An antibody Fv against a bacterial family 13 glycoside hydrolase

One arginine stands out on this target, a bacterial glycoside hydrolase of family 13: it projects from a strand and meets both chains of the starting antibody. Every structure here, and every call on binding, is computed rather than measured.

Target sequence: MDKLQLNGNGKGRYSAKSMAKPINFLCIAPEAQEVCVIGDFNEWNGNSHAMNRQFDGSWSTQIDLPHGHHRYQFLIDGKPSLDPSANGVVRNEQNQRVSLIAVS

Starting Fv: VH: EVQLVQSGAEVKKPGASVKVSCKASGYNFYQFIMHWVRQAPGQGLEWIGGIDLVKGETFYRRKFQGRVTMTADTSTSTVYMELSSLRSEDTAVYYCARSETVPWDFDYWGQGTLVTVSS VL: DVQVTQSPSSLSASVGDRVTITCRSSESVRNEYDFDVLSWYLHKPGKAPQLLIYEASFRASGVPDRFSGSGSGTDFTLTISSLQPEDFATYYCQQSRGRTATFGQGTKVEIK

Modelled complex:
């Protein structure tokens, strides 16, 4: 319900900015016990976006992301890992490689 | 604890084929590219090609196109390189090596497999 | 394909010497993500090659501080600030722009 715009009273908090788009993340890690995705969008918090294990050994989740570039990684049993399907790779402030997704 | 363990040395005659294996452990096999690099006696390192384990795609240096096939068995985390129509100049130590999908720095290597091609 | 050429092909040095090896590419090795995709390896007979430097200037895990890389675009340098007995080996640069990998011809560093 946070998509409502309130005309006339000035208290609506959503700007005219574009809505976030649903982005699917997929990680193939059949031997992992836990996989999550961390990134700019969740302050790199390992507890925010756990992925769901599928029968085929893949892990998936969907995250609504606004337009722009987002840096992220998978945590596979607590170990950071790049997304091989990412649009690109960049370095973070700790000089570590992270994946990059472009949401248009 | 990343390990790449290759199959043992091979001796082949000209015109034969050789299939070298590389068993990976200690990391998520599906997130990397496995490459093959060789070194002939007295020569430098030469990249042969690789297999992208995420997409199942192979890519080969043009020199080896038509003679090399790279495959994977995901159930055993093993990559294979088969080189056909062997010549004496194919005598070399063959290494498997891992990289991220971008960029390709080869951070872990197998111990090497000597392939000798002689009459 | 992008060609890479090392200089010198060999050199003799003593323990404690500063050693400089250059690598020149025929085209820029900067990729679409703005990385100089140039790596340096150490290789000793009977052993697998060892990654020393990636992306021109970053030291790989466990590589001593005496190894450093510099350069951009087409011209790159590996420097060993104070050569140690275990550093006598052959060194290779390698580029990977455009989904190919090309190694330089190697530089053999020998004891004087």
């Amino acid at each position: 319900m946070d998509k409502l715009q309130l005309n006339g009273n000035g208290k609506g908090r959503y700007s005219a900015k574009s809505m976030a788009k649903p982005i699917n993340f997929l990680c193939i890690a059949p031997e992992a016990q836990e996989v999550c995705v961390i990134g700019d969008f969740n302050e790199w918090n390992g507890n925010s976006h756990a992925m769901n294990r599928q029968f085929d050994g893949s892990w998936s989740t969907q995250i609504d992301l606004p337009h722009g570039h987002h840096r992220y990684q998978f945590l596979i049993d607590g170990k950071p890992s790049l997304d091989p399907s990412a649009n690109g790779v960049v370095r973070n402030e700790q000089n570590q490689r992270v994946s990059l997704i472009a949401v248009s | 604890e990343v390990q790449l363990v290759q199959s043992g040395a091979e001796v082949k005659k000209p015109g034969a084929s050789v299939k070298v294996s590389c068993k990976a452990s200690g990391y998520n096999f599906y997130q990397f590219i496995m490459h093959w690099v060789r070194q002939a006696p007295g020569q430098g390192l030469e990249w042969i090609g690789g297999i992208d384990l995420v997409k199942g795609e192979t890519f080969y240096r043009r020199k080896f196109q038509g003679r090399v096939t790279m495959t994977a068995d995901t159930s055993t985390s093993t990559v294979y390189m088969e080189l056909s129509s062997l010549r004496s100049e194919d005598t070399a130590v063959y290494y498997c090596a891992r990289s991220e999908t971008v960029p390709w720095d080869f951070d872990y290597w197998g111990q090497g497999t000597l392939v000798t091609v002689s009459s | 394909d992008v060609q890479v050429t090392q200089s010198p092909s060999s050199l003799s040095a003593s323990v404690g010497d500063r050693v400089t090896i250059t690598c020149r590419s025929s085209e820029s090795v900067r990729n679409e993500y703005d990385f100089d995709v140039l790596s340096w390896y150490l290789h000793k007979p009977g052993k697998a090659p060892q990654l020393l430097i990636y992306e021109a200037s970053f030291r790989a895990s466990g590589v001593p501080d005496r190894f450093s890389g510099s350069g951009s675009g087409t011209d790159f340098t590996l420097t060993i600030s104070s050569l140690q007995p275990e550093d006598f080996a052959t060194y290779y640069c390698q580029q990977s722009r455009g989904r190919t990998a090309t190694f330089g011809q190697g530089t053999k560093v020998e004891i004087k």

Numbering runs sequentially along each chain. Binder residues are marked heavy or light, and unmarked ones belong to the target. The arginine is Arg97, salt-bridged to heavy Asp105 and to light Glu55, which also reaches Arg91. Elsewhere the heavy chain covers Ile28 and the loop around Pro84, while the light chain lies along Asn87 to Val90. This design is the first incumbent, the best so far, and each variant is made from and compared with the incumbent of the moment.

If the binder is given heavy p.Thr101Glu, it is predicted to bind far worse. Heavy Thr101, in CDR-H3, rests against Pro84, whereas the glutamate variant has no reliable pose. A charge is probably costly to bury beside that nonpolar ring.

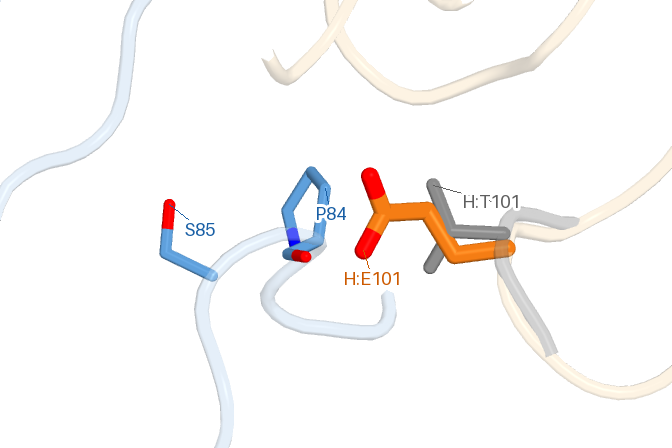
Heavy p.Thr101Glu is laid onto the earlier pose near Pro84 and Ser85, with the old side chain gray, the new one orange and target residues blue. Each close-up shows one of several predicted models, with close polar atoms joined by dashes; the description keeps to bonds found in a majority of the models.

I'd call heavy p.Gln31Leu/heavy p.Pro103Trp/light p.Phe58Trp a predicted loser for binding. Heavy Gln31, in CDR-H1, hydrogen-bonds to Ser81 and the Leu82 backbone, which a leucine side chain cannot do. The tryptophans add bulk where heavy Pro103 meets Arg97 and light Phe58 meets Arg91 and Asn95. The new pose is uncertain, and no single edit can be blamed.

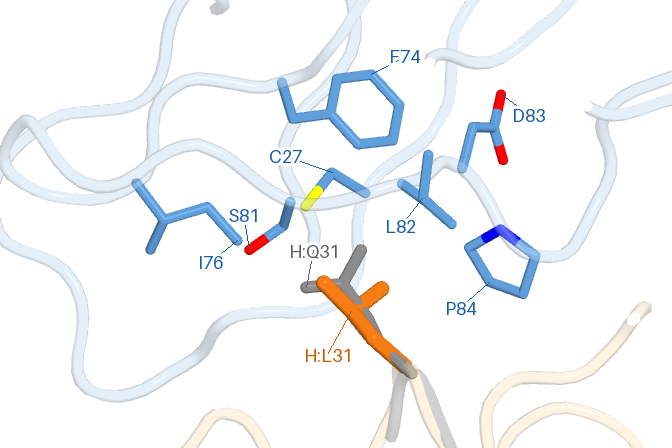
Heavy p.Gln31Leu is shown with Ile76, Ser81, Leu82 and Pro84.

The heavy p.Tyr30Ala/heavy p.Asp107Glu/light p.Ala56Asp/light p.Phe58Lys variant falls far short of the incumbent in modelled binding, and cannot be placed with confidence. It removes the heavy Tyr30 ring from Ile28 and Pro30 and puts a positive charge near Arg91, either of which could hurt. Heavy Asp107 and light Ala56 have no stable contacts to lose.

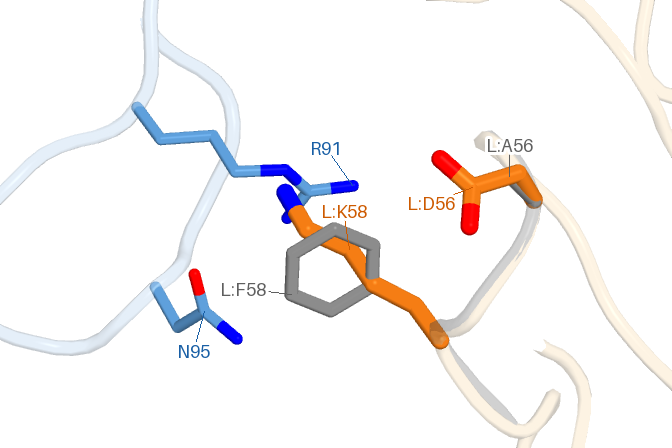
Light p.Phe58Lys/light p.Ala56Asp is laid onto the earlier pose by Arg91 and Asn95.

With heavy p.Asn28His, the Fv is expected to bind about as before. This CDR-H1 asparagine hydrogen-bonds to the Ile28 backbone and touches Ala29, while histidine leans on Ala32 and Ile76. It looks like an even trade, and the asparagine stays.

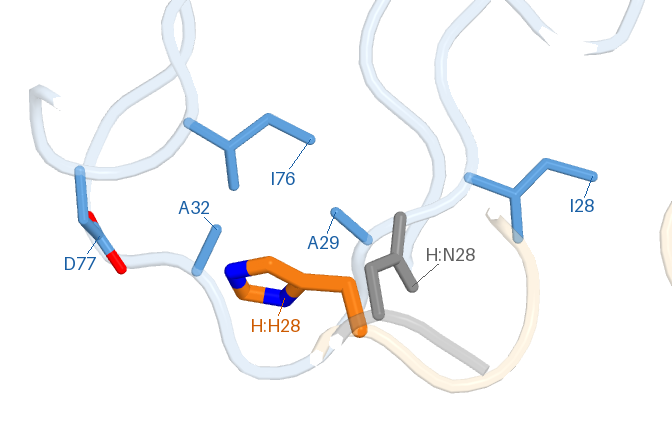
Heavy p.Asn28His is shown among Ile28, Ala29, Ala32 and Ile76.

I'd call heavy p.Asp105Glu a winner for predicted binding, and it is carried forward. Both acids form a salt bridge from CDR-H3 to Arg97, so the contacts alone don't explain the gain. My guess is that the extra methylene lets the carboxylate meet the arginine at a more comfortable distance or angle.

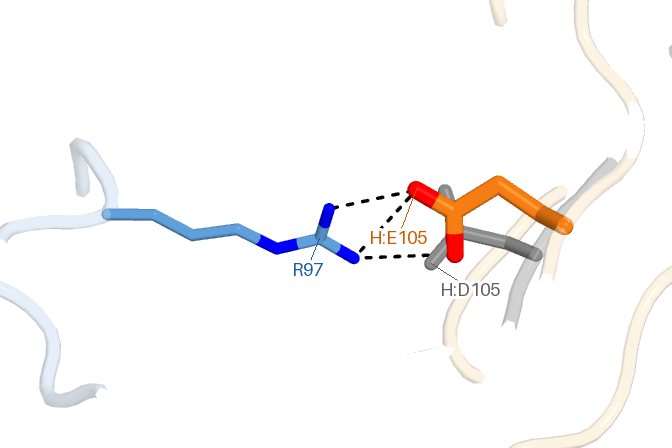
Heavy p.Asp105Glu is shown beside Arg97.

The heavy p.Val54Ile/heavy p.Pro103Gln/light p.Tyr33Thr/light p.Glu55Tyr variant badly underperforms the incumbent in computed binding, with no dependable pose. Tyrosine cannot replace the charge pairing of light Glu55 with Arg91 and Arg97, and threonine lacks the reach of light Tyr33 toward Asn87 and Gly88. Those are my suspects, but the heavy edits also alter residues touching Pro84 and Arg97.

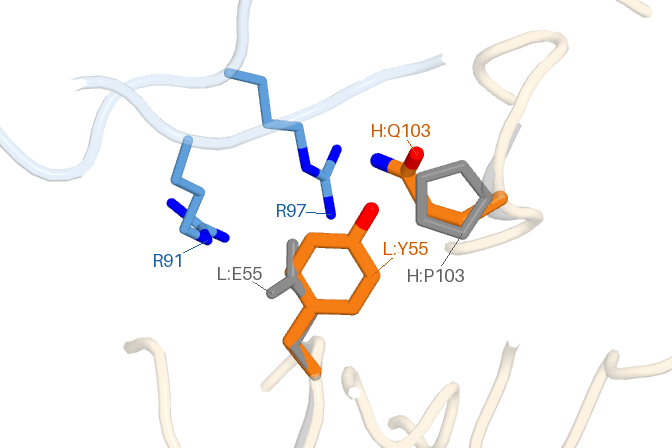
Light p.Glu55Tyr/heavy p.Pro103Gln is laid onto the earlier pose by Arg91 and Arg97.

Given heavy p.Thr101Asn, the Fv is predicted to bind much as the incumbent does. Asparagine keeps the contact with Pro84 and adds a hydrogen bond to its backbone. That bond may only repay the cost of stripping water from the amide. The incumbent keeps its threonine.

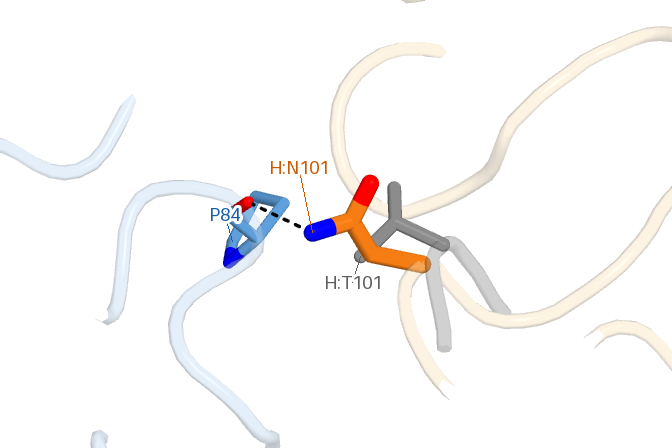
Heavy p.Thr101Asn is shown beside Pro84.

I'd rate heavy p.Asp52Ile a predicted winner for binding, and it joins the incumbent. The CDR-H2 aspartate has no lasting contact, whereas isoleucine sits against Pro84 and Ser85, plausibly because a hydrocarbon suits the proline ring better than a charge does. The interface shifts too: heavy Val54 gains Leu26 and Ile28, and heavy Lys55 gains Ser85, while heavy Asn28 leaves Ala29, heavy Gln31 leaves Pro84 and heavy Pro103 eases off Arg97.

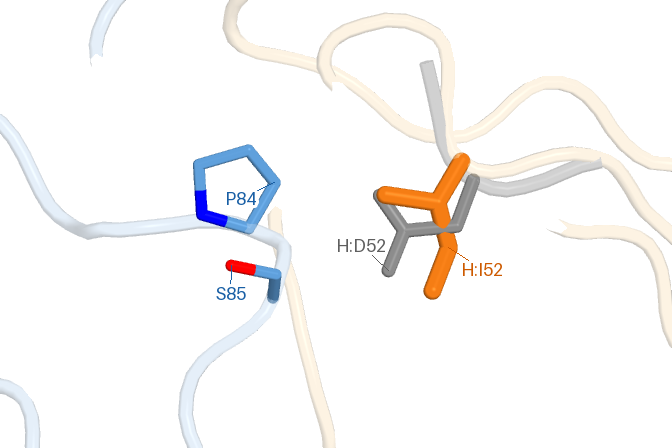
Heavy p.Asp52Ile is shown by Pro84 and Ser85, with the old binder laid onto the new pose.

The heavy p.Val54Ile/heavy p.Thr101Phe/light p.Tyr33Phe/light p.Phe35Tyr variant trails the incumbent by a long way in predicted binding. The heavy edits enlarge side chains already in contact, including heavy Thr101, now against Val89. In CDR-L1, light Tyr33 loses its hydroxyl over Gly88, Val90 and Leu100, and light Phe35 gains one over Val89 to Arg91. Crowding is possible, but there is no trustworthy pose to check.

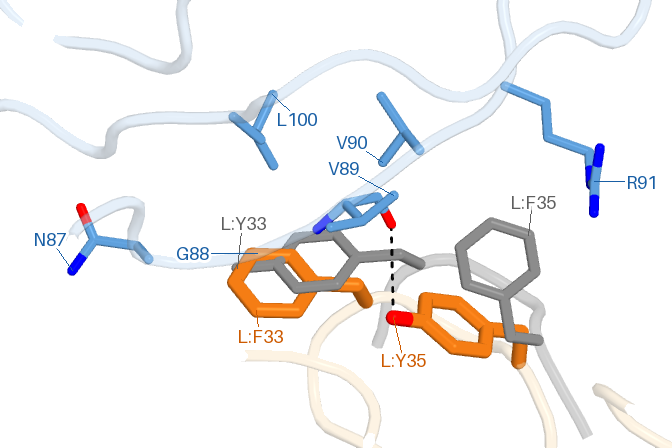
Light p.Tyr33Phe/light p.Phe35Tyr is shown with Asn87 to Arg91 and Leu100.

If the binder takes heavy p.Glu105Asp, it is expected to bind worse. The Arg97 salt bridge survives, but heavy Val54 loses Leu26, heavy Thr101 moves from Val89 to Pro84, and heavy Asn28 and heavy Gln31 regain Ala29 and Pro84, respectively. The longer acid is thus preferred in both backgrounds, which suggests that reach matters as well as charge.

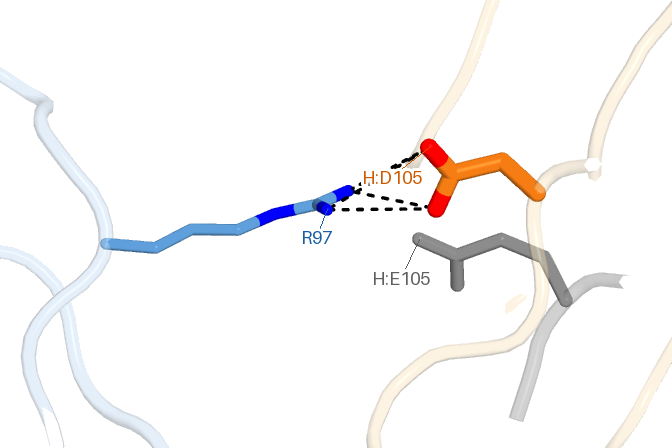
Heavy p.Glu105Asp is shown beside Arg97.

I'd call heavy p.Gln31Tyr/heavy p.Thr101Phe/light p.Ala56Asp/light p.Phe58Asn a loser by a wide margin in modelled binding, and its pose is unresolved. Large rings replace heavy Gln31, which bonds to the Leu82 backbone, and heavy Thr101, against Val89. Meanwhile CDR-L2 gains an acid and gives up its ring on Arg91. These effects cannot be separated here.

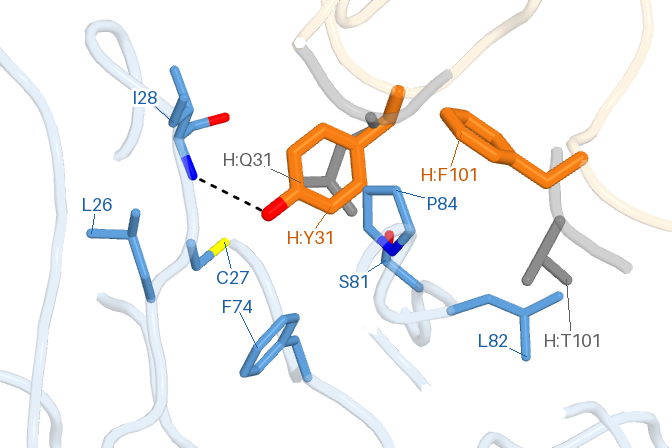
Heavy p.Gln31Tyr/heavy p.Thr101Phe is shown with Ile28, Ser81, Leu82 and Pro84.

The heavy p.Thr101Pro variant underperforms the incumbent in predicted binding. Proline touches Pro84 and leaves Val89 to heavy Val102. Heavy Pro103 regains Arg97 and light Tyr33 bonds to the Asn87 backbone again, but heavy Val54 loses Leu26. Proline has no hydroxyl and restricts the backbone, so it may seat the loop less well.

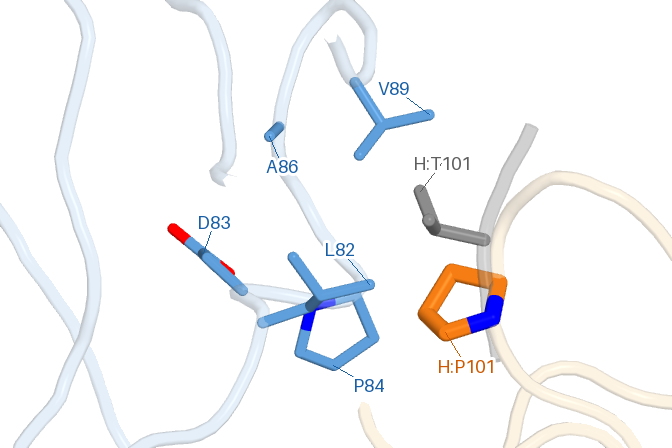
Heavy p.Thr101Pro is shown among Leu82, Pro84 and Val89.

Given heavy p.Ile52Trp/heavy p.Val54Met/heavy p.Thr101Trp, the Fv is predicted to bind far worse. Each new side chain reaches Pro84, but heavy Trp52 and heavy Lys55 miss Ser85, and heavy Met54 misses Leu26. Contacts with Ile76 and Leu100 go too, although others form at Asn95 and Arg97. I suspect that so much bulk around Pro84 displaces the surrounding loops.

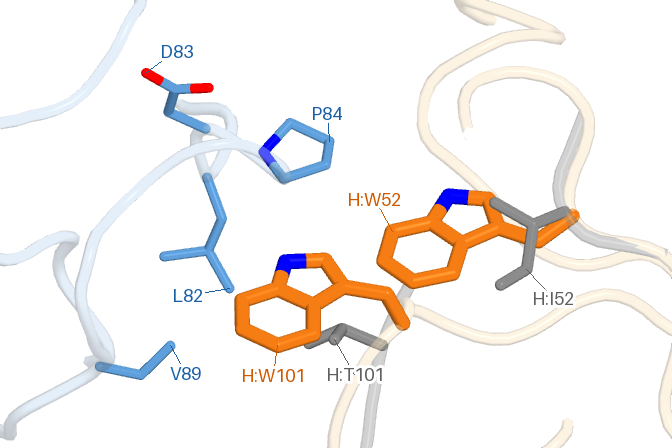
Heavy p.Thr101Trp/heavy p.Ile52Trp is shown by Leu82, Pro84 and Val89, with the old binder laid onto the new pose.

I'd judge heavy p.Thr101Phe a major loser for computed binding. The ring lies on Pro84 instead of Val89, and heavy Val54 again loses Leu26, while contacts return elsewhere at Pro84, Asn87 and Arg97. The space seems too tight for an aromatic. This edit could be enough to account for the earlier combinations containing it, though that does not clear their other edits.

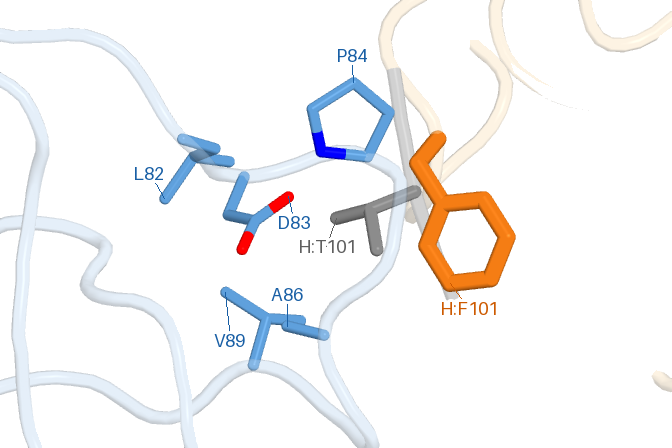
Heavy p.Thr101Phe is shown among Leu82, Pro84, Ala86 and Val89.

The heavy p.Tyr30Phe/heavy p.Lys55Arg/heavy p.Thr101Asn/light p.Phe58Tyr variant outperforms the incumbent in predicted binding and replaces it. Where lysine only touches Ser85, heavy Arg55 also hydrogen-bonds to it and to the Asn24 backbone, and lies against Leu26. Heavy Asn101 keeps Val89, adds Pro84 and bonds to the Asp83 backbone. Heavy Phe30 stays on Ile28 and light Tyr58 on Arg91. The new polar contacts are a tempting explanation, but no edit is isolated, and the asparagine alone is neutral in an earlier background.

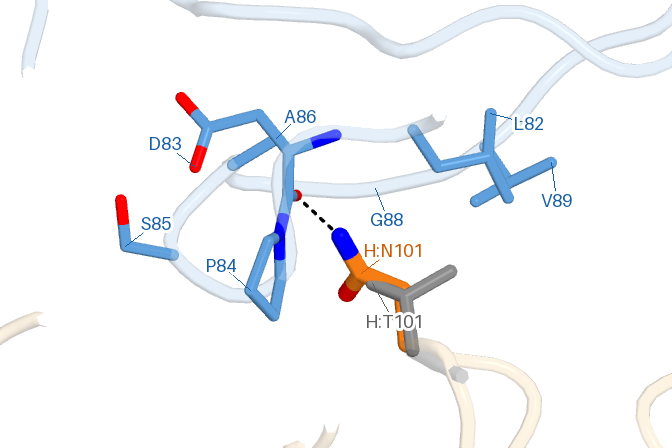
Heavy p.Thr101Asn is shown with Asp83, Pro84, Ser85 and Val89.

If the binder receives heavy p.Gln31Ser/heavy p.Pro103Asn/heavy p.Trp104Ile, it is expected to bind better, and these edits are kept. Heavy Ser31 hydrogen-bonds to Ser81, giving up glutamine's contacts with Ile76 and Leu82, and heavy Phe30 gains Pro30. Heavy Asn103 only grazes Val89, where proline brushes Arg97 as well, and heavy 104 has no persistent contact either way. Heavy Arg55 loses its Asn24 bond, and heavy Asn101 loses Asp83 and Pro84, so the contacts don't readily explain the gain.

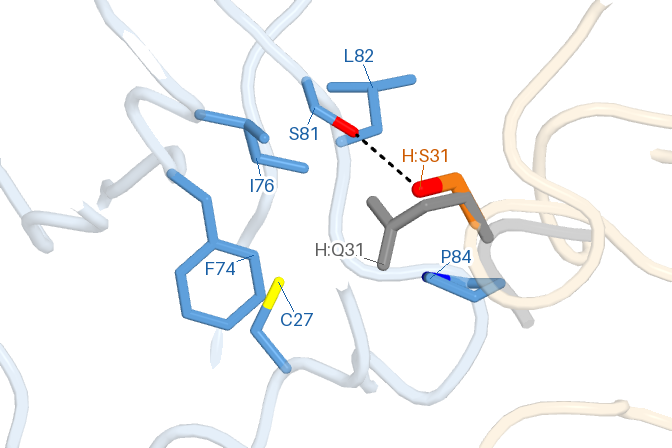
Heavy p.Gln31Ser is shown with Ile76, Ser81 and Leu82.

I'd call heavy p.Phe30Ile/heavy p.Val54Ile/heavy p.Asn101Ser a severe loser for predicted binding, with no convincing pose. It takes the ring off Ile28 and Pro30, adds bulk against Leu26 and Ile28, and shortens the side chain touching Leu82 and Val89. Every variant with heavy Ile54 fares very poorly, but that edit never appears alone.

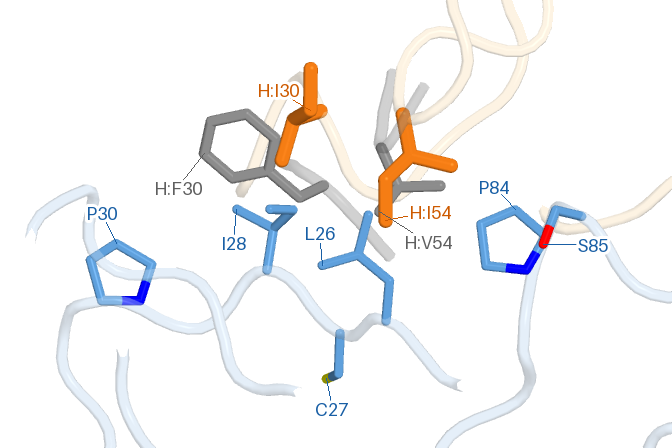
Heavy p.Val54Ile/heavy p.Phe30Ile is shown with Leu26, Ile28, Pro30 and Pro84.

The best design overall carries heavy p.Tyr30Phe/p.Gln31Ser/p.Asp52Ile/p.Lys55Arg/p.Thr101Asn/p.Pro103Asn/p.Trp104Ile/p.Asp105Glu and light p.Phe58Tyr. It has a confidently modelled interface and is predicted to bind far better than the start.

Final Fv: VH: EVQLVQSGAEVKKPGASVKVSCKASGYNFFSFIMHWVRQAPGQGLEWIGGIILVRGETFYRRKFQGRVTMTADTSTSTVYMELSSLRSEDTAVYYCARSENVNIEFDYWGQGTLVTVSS VL: DVQVTQSPSSLSASVGDRVTITCRSSESVRNEYDFDVLSWYLHKPGKAPQLLIYEASYRASGVPDRFSGSGSGTDFTLTISSLQPEDFATYYCQQSRGRTATFGQGTKVEIK

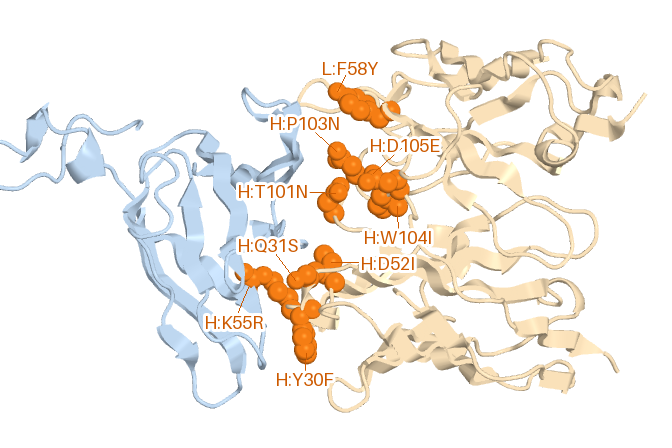
The whole final complex has the target in pale blue, the binder in pale orange and side chains that differ from the start as orange spheres.

The predictions favor acids facing the target's arginines and moderate-sized hydrophobic residues facing its nonpolar patches. The firmest evidence, from single edits, is for glutamate at heavy 105 against Arg97 and isoleucine at heavy 52 against Pro84 and Ser85. Heavy 101 does best with a compact, neutral, polar residue, threonine or asparagine, and heavy 28 accepts asparagine or histidine.

The other preferences rest on modelled contacts and combined edits. Light Glu55 and heavy Glu100 complete the acidic surround of Arg97, with light Tyr54 alongside. Aromatics at light 33, 35 and 58 cover Asn87 to Arg91, while heavy Phe30 and heavy Val54 share Ile28. Heavy Ser31 and heavy Arg55 supply hydrogen bonds to Ser81 and Ser85, respectively.

The predictions argue most directly against glutamate, proline or phenylalanine at heavy 101 and the shorter acid at heavy 105. More tentatively, they favor keeping the interface rings and light Glu55, keeping heavy 31 small or amide-bearing and able to hydrogen-bond, and avoiding bulky side chains around Pro84.